Engineer: A helix of this target, a RinA family phage transcriptional regulator from Clostridia, presents a tryptophan to our 72-residue minibinder.

The target is: MKAEDFRRVEAWLYSIPRLEIAIKNLQMELEKLDTKAASPPRWMSNLSGAPVTGGNLDSRQARWVEFMDEYPVRRAEIMQDIQDRLRQLQCFRRVMELLREENAQYAQLVRKKYLEKVQPDRVIWENHLFVSKATFYRMRIYVVEAFYECLPGQFPHRNAS

The starting binder is: GPLTPEERRFLRGLRRAGPRLVELLAEASTPEDAERVMRAMEALAQVMAEFPEARGSADELRRIAAERRAQQ

Structure prediction before any mutation:
């Protein structure tokens, strides 16, 4: 693995806790968007029979109509953002499970270093994993390489899309 | 599967939004306002078509908009 790719995987691993928060926020944003679409402004067409001359939409109607015109695009963008982040989390969870099955210390290294962000690294290898410094950094290389397949679609290995 | 509470609320909203757009189309006196409302009707129908329970309503909105465009 190139040093640049290794750094990209590490940065991505550090980002995983933010992915979960971002998905929740996007889901809230989607709910607000759907609610707005489903709640047209109240048009109290008065049965008083007042004539409508000019035939123009009032400002509330015009704003809602303009919103509705863009609603499918905005909704699709939020849903795509949610799905992209869910795909990354699903890949992360799949690789974590494989690492845990192989050696529980691999999963523990990932949790302590990248999710909980324990510093310095010595605290992890001395107090949580109970391995030598040399063994810790061999484990780090191994786990980082295992997550290479999860990086978002900037690498040629994903030819089909 | 059964509709989620969110899906039920959304579908109830569609029952109100669709007819309101049809009312606005009927009231539109300029081609520009009618076009804006027809685009909104088509946009709503696009999202509604994702739900089998709303497919008939989506088809109706598209039919009404297409019929009005043919008159213009």
């Amino acid at each position: 693995m190139k040093a640049e790719d290794f750094r990209r995987v590490e940065a991505w691993l550090y980002s995983i806790p933010r992915l979960e928060i971002a998905i929740k926020n996007l889901q809230m944003e989607l709910e607000k968007l759907d609610t707005k679409a489903a709640s047209p402004p109240r048009w109290m067409s008065n049965l008083s029979g007042a004539p409508v001359t000019g035939g123009n939409l009032d400002s509330r109607q015009a704003r809602w109509v303009e919103f509705m015109d863009e609603y499918p695009v905005r909704r699709a963008e939020i849903m795509q953002d949610i799905q992209d982040r869910l795909r990354q989390l699903q890949c992360f969870r799949r690789v974590m499970e494989l690492l845990r099955e192989e050696n529980a210390q691999y999963a523990q290294l990932v949790r302590k270093k990248y999710l909980e962000k324990v510093q310095p690294d010595r605290v992890i290898w001395e107090n949580h994993l109970f391995v030598s410094k040399a063994t810790f950094y061999r484990m780090r290389i191994y786990v980082v390489e295992a997550f290479y397949e999860c990086l978002p679609g900037q690498f040629p290995h994903r030819n089909a899309s | 599967g059964p509709l989620t509470p969110e899906e039920r609320r959304f579908l109830r909203g569609l029952r109100r939004a669709g007819p309101r757009l049809v009312e606005l189309l009927a009231e539109a006196s300029t081609p520009e306002d009618a076009e804006r409302v027809m685009r909104a009707m088509e946009a709503l129908a696009q999202v509604m078509a994702e739900f089998p329970e709303a497919r008939g309503s989506a088809d109706e909105l598209r039919r009404i908009a297409a019929e009005r465009r043919a008159q213009q």

How do they meet?

Analyst: Two binder helices lie against target Trp64, its helical neighbors and nearby loops. Every structure and binding outcome here is computed, not measured. Each trial makes replacements in the parent, the best binder so far.

Engineer: The first trial combines p.Leu24Trp and p.Leu44Asp. The leucines rest on target Leu57 and Gln61, and on Met68, respectively. What happens?

Analyst: The variant is predicted to bind far worse, with no reliable pose. Tryptophan may crowd its site, and burying aspartate's charge is costly, but neither effect is isolated.

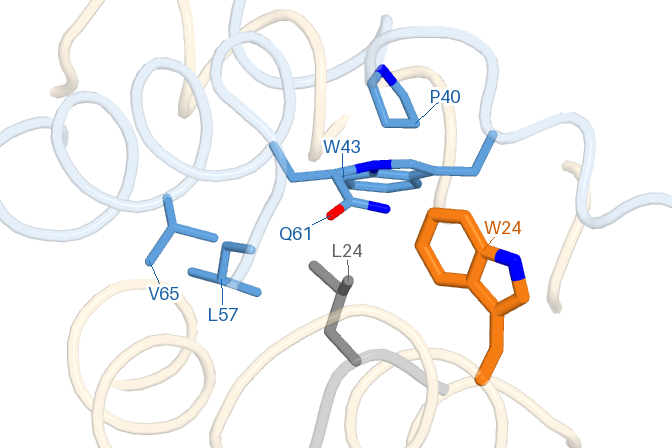
Replacement p.Leu24Trp near target Leu57 and Gln61, with the old side chain gray, the new one orange and target residues blue. Dashes in these pictures mark polar contacts in a single prediction; the discussion ignores those that don't recur across predictions.

Engineer: What about p.Ala28Leu with p.Leu44Phe? The alanine grazes target Gly55, and the leucine meets target Met68.

Analyst: The modelled interface deteriorates sharply, leaving no trustworthy arrangement. Both side chains grow, so either might run out of room.

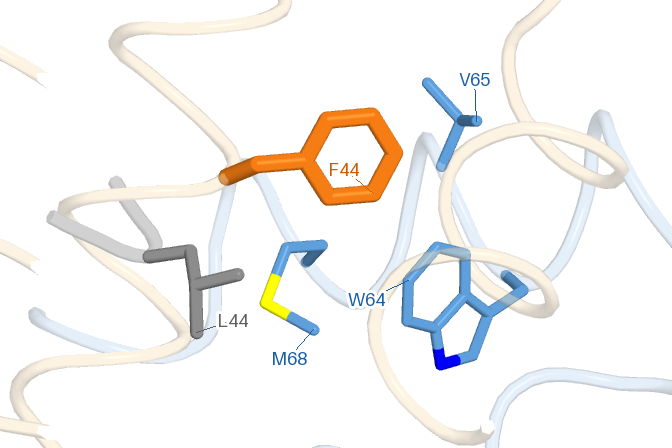
Replacement p.Leu44Phe beside target Trp64, Val65 and Met68.

Engineer: Next come p.Ala17Tyr and p.Leu24Phe. The alanine sits against target Pro40 and Trp64, the leucine against Leu57 and Gln61.

Analyst: Together they are computed to be highly unfavorable, and the binder cannot be placed confidently. One or both rings may hold its first helix away from the target.

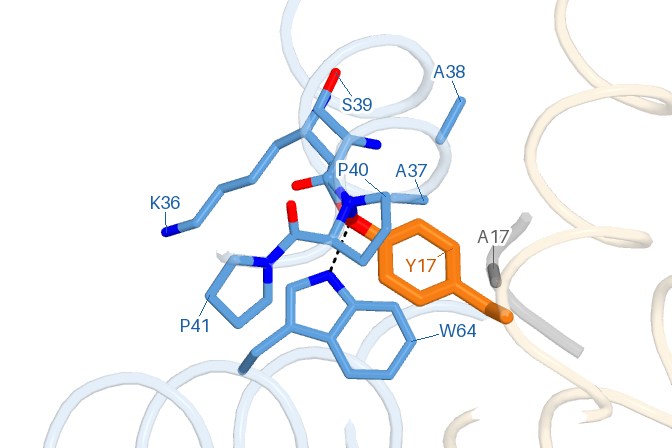
Replacement p.Ala17Tyr among target Ala37, Pro40 and Trp64.

Engineer: And p.Leu21Arg with p.Glu50Ile? The leucine contacts target Trp64, while the glutamate forms a salt bridge with target Arg75.

Analyst: This pair underperforms badly in silico, without a dependable pose. Adding charge to a nonpolar contact and removing a salt bridge are both plausible causes.

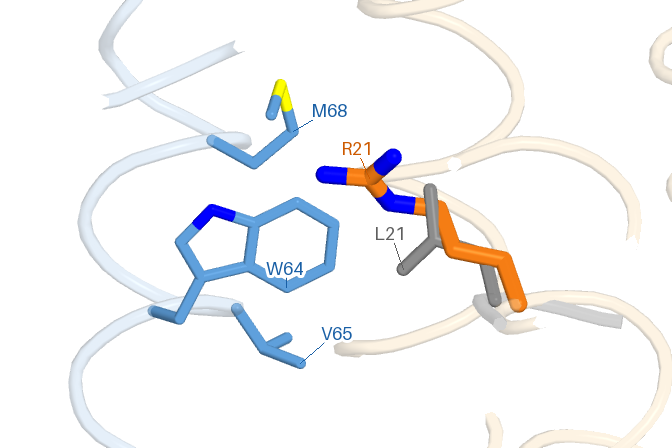
Replacement p.Leu21Arg near target Trp64, Val65 and Met68.

Engineer: What does p.Ala43Ile do alone? That alanine lies against target Asp69 and Pro72.

Analyst: It is expected to hurt greatly, and no credible complex emerges. Isoleucine branches right beside the backbone, which probably suits this close approach poorly.

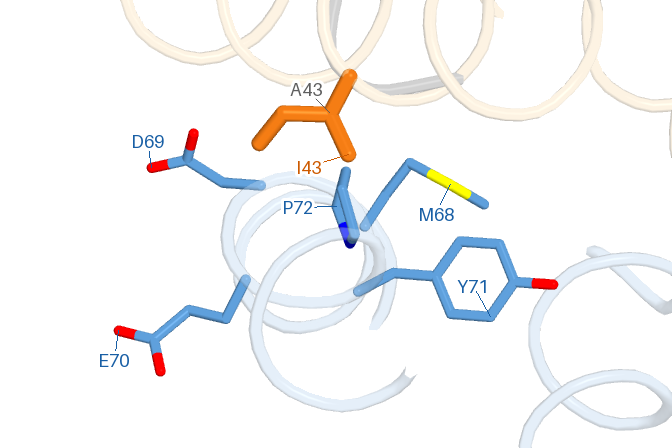
Replacement p.Ala43Ile beside target Asp69 and Pro72.

Engineer: Take p.Ala43Met at that same spot, plus p.Leu21Tyr at the contact with target Trp64.

Analyst: Binding is predicted to be much worse, and the placement is uncertain. Methionine is unbranched, and tyrosine's ring might crowd the tryptophan, but either replacement could be responsible.

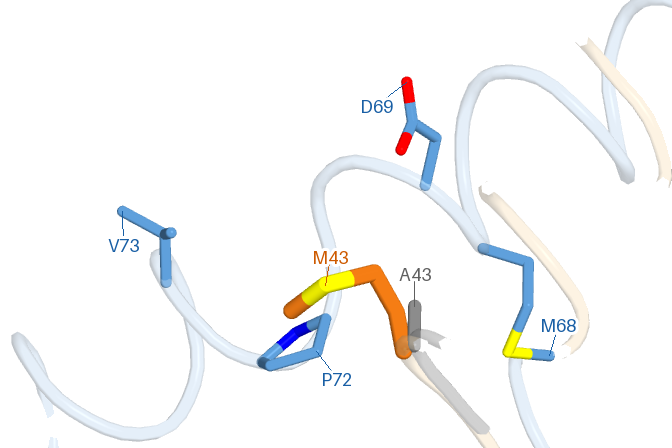
Replacement p.Ala43Met near target Met68, Asp69 and Pro72.

Engineer: Now p.Phe10Leu and p.Ala43Arg. The phenylalanine leans on target Asp34, the alanine on Asp69 and Pro72.

Analyst: The pair is computed to be about neutral, so the parent stays. Binder Leu10 still touches target Asp34. Binder Arg43 lies along target Met68, Asp69 and Pro72, making a salt bridge with Asp69 and a hydrogen bond to its backbone. So a long, flexible side chain can fit. The gains may be offset as binder Ser29 and Arg39 lose packing against target Gly55 and Asp69.

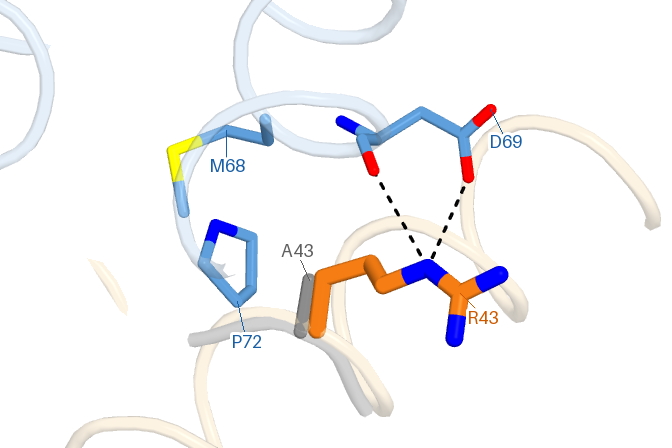
Replacement p.Ala43Arg with target Met68, Asp69 and Pro72.

Engineer: How do p.Leu44Ala and p.Glu50Leu fare? The old residues engage target Met68 and Arg75, respectively.

Analyst: The variant underperforms in silico and adopts a different pose. Binder Ala44 only brushes target Trp64 and Met68, while binder Leu50 meets target Leu47. Losing both nonpolar bulk and a salt bridge may let the binder move.

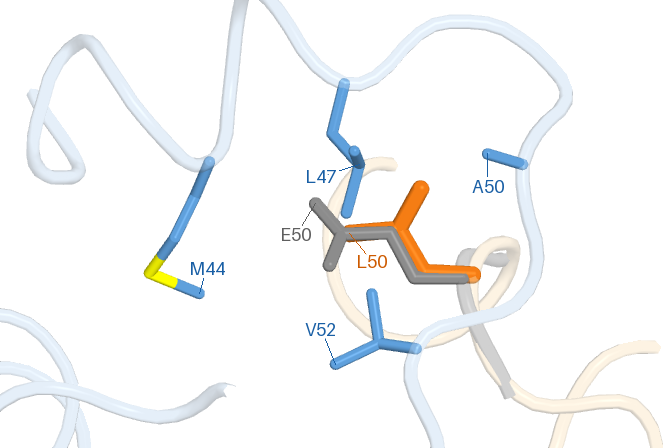
Replacement p.Glu50Leu with target Met44, Leu47 and Val52.

Engineer: Consider p.Val47Gln, where the valine nestles against target Tyr71, Pro72 and Arg75.

Analyst: The modelled interface deteriorates severely, with no convincing pose. A compact nonpolar group likely fits those rings and the arginine's stem better than a longer, polar amide.

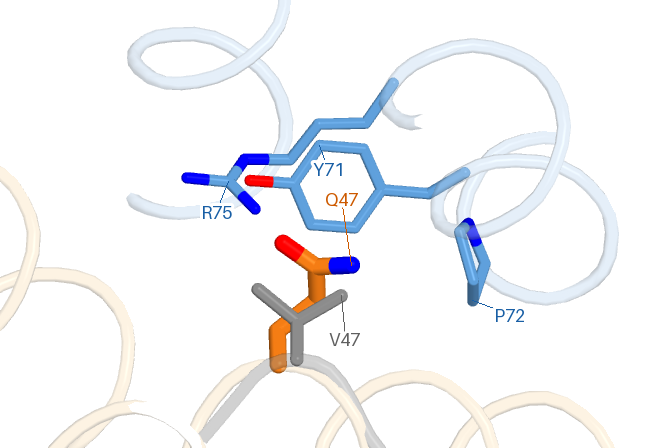
Replacement p.Val47Gln beside target Tyr71, Pro72 and Arg75.

Engineer: What of p.Phe10Tyr, at the ring touching target Asp34?

Analyst: It is predicted to bind better and becomes the parent. Binder Tyr10 keeps that contact and hydrogen-bonds to target Tyr71, while binder Asp33 gains packing on target Leu57. The hydroxyl probably helps by adding a polar link without sacrificing the ring.

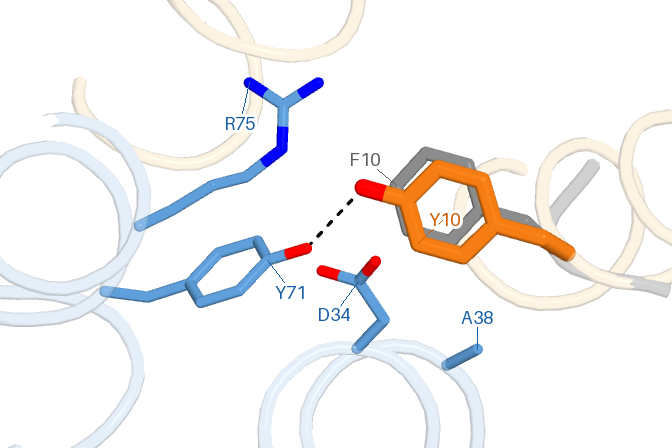
Replacement p.Phe10Tyr with target Asp34, Ala38, Tyr71 and Arg75.

Engineer: Then p.Tyr10Leu and p.Glu50Phe, at the residues engaging target Asp34 and Tyr71, and Arg75, respectively?

Analyst: They are expected to hurt substantially. The pose shifts, taking binder Leu10 to target Ala62 and Val65, and binder Phe50 to target Trp43 and Met44. Binder Leu14 and Ala17 lose contacts with target Ala37, Ala38 and Pro40. Leucine was tolerated at position 10 earlier, which casts suspicion on the lost salt bridge without proving it.

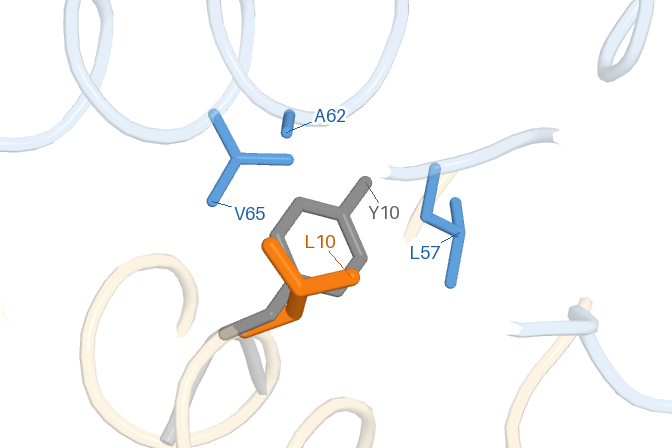
Replacement p.Tyr10Leu with target Leu57, Ala62 and Val65.

Engineer: How about p.Ser29Thr? In this parent, that loop serine skims target Gly55 and Asn56.

Analyst: Predicted binding is essentially unchanged, and the parent stands. Threonine lightly touches those two and target Gly54, so its extra methyl seems to add little.

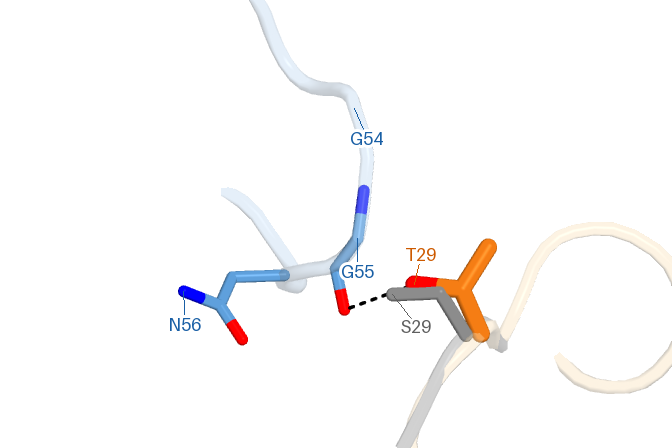
Replacement p.Ser29Thr near target Gly54, Gly55 and Asn56.

Engineer: Next are p.Ala40Arg and p.Glu50Trp. The alanine faces target Val65, and the glutamate pairs with target Arg75.

Analyst: That combination is computed to be strongly unfavorable, yielding no reliable complex. Arginine may not fit between the helices, and tryptophan cannot keep the salt bridge. Their effects cannot be separated.

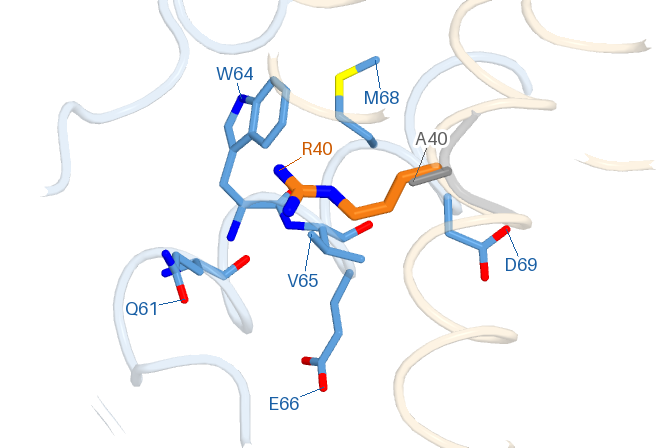
Replacement p.Ala40Arg among target Trp64, Val65, Met68 and Asp69.

Engineer: And p.Leu24Asp? Here the leucine touches target Trp43, Leu57 and Gln61.

Analyst: It is predicted to bind far worse, with the pose unresolved. Aspartate likely puts charge into a largely nonpolar patch. With the tryptophan and phenylalanine variants, this suggests both polarity and shape matter, though those carried other replacements.

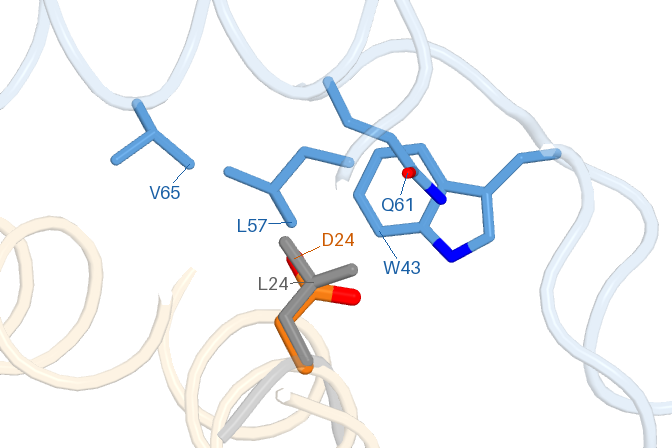
Replacement p.Leu24Asp near target Trp43, Leu57 and Gln61.

Engineer: What follows from p.Glu27Asp, where the glutamate hydrogen-bonds to target Ser45?

Analyst: It performs about equally in silico and is not kept. Binder Asp27 instead makes a backbone-to-backbone hydrogen bond with target Gly55, so the serine contact appears dispensable.

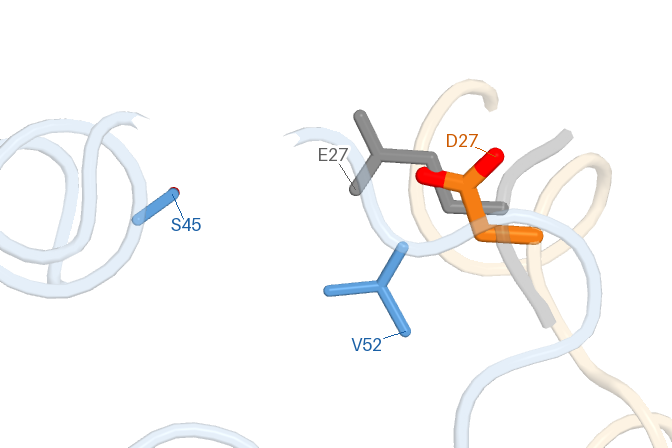
Replacement p.Glu27Asp with target Ser45 and Val52.

Engineer: Take p.Ala17Asn with p.Glu27Gln. The alanine contacts target Pro40 and Trp64, and the glutamate bonds to target Ser45.

Analyst: The modelled interface improves, and both are kept. Binder Asn17 stays against target Trp64 and hydrogen-bonds to the backbone of target Ala37, while binder Gln27 rests on target Val52. Binder Arg20 trades target Trp43 for Met44. Binder Leu24 and Ala40 gain contacts with target Trp64 and Asp69, respectively, and binder Arg39 loses its packing on Asp69. A small amide may reach the backbone without crowding, and a neutral one may suit valine better, but neither earns the credit alone.

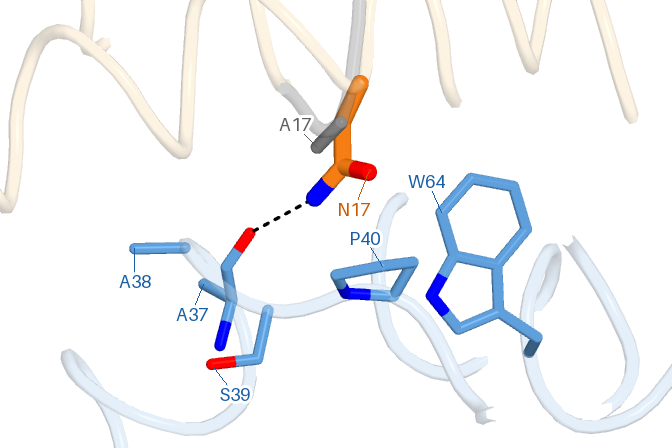
Replacement p.Ala17Asn with target Ala37, Pro40 and Trp64.

Engineer: Which design comes out best overall?

Analyst: That last one, carrying p.Phe10Tyr, p.Ala17Asn and p.Glu27Gln. It is predicted to bind far better than the start, with a confidently modelled interface.

Its sequence is: GPLTPEERRYLRGLRRNGPRLVELLAQASTPEDAERVMRAMEALAQVMAEFPEARGSADELRRIAAERRAQQ

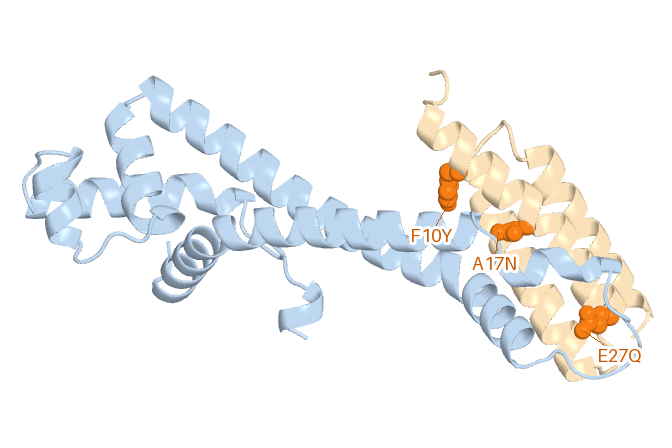
The final complex, with the target pale blue, the binder pale orange and side chains differing from the start as orange spheres.

Engineer: So what does this target want from a binder?

Analyst: The predictions favor an aliphatic core: binder Leu21, Leu24 and Leu44 against target Trp64, Leu57 and Met68, and binder Val47 against target Tyr71 and Pro72. Binder positions 40 and 43 work well as alanine, though 43 also accommodates arginine.

Around that core, they favor binder Tyr10 bonding to target Tyr71, binder Asn17 and Gln27 as a pair, and binder Glu50 facing target Arg75. Binder position 29 takes serine or threonine.

The clearest things to avoid in the binder are aspartate at 24, isoleucine at 43 and glutamine at 47. Aromatic rings in the core and nonpolar residues at 50 also look unfavorable, although that evidence comes only from paired replacements.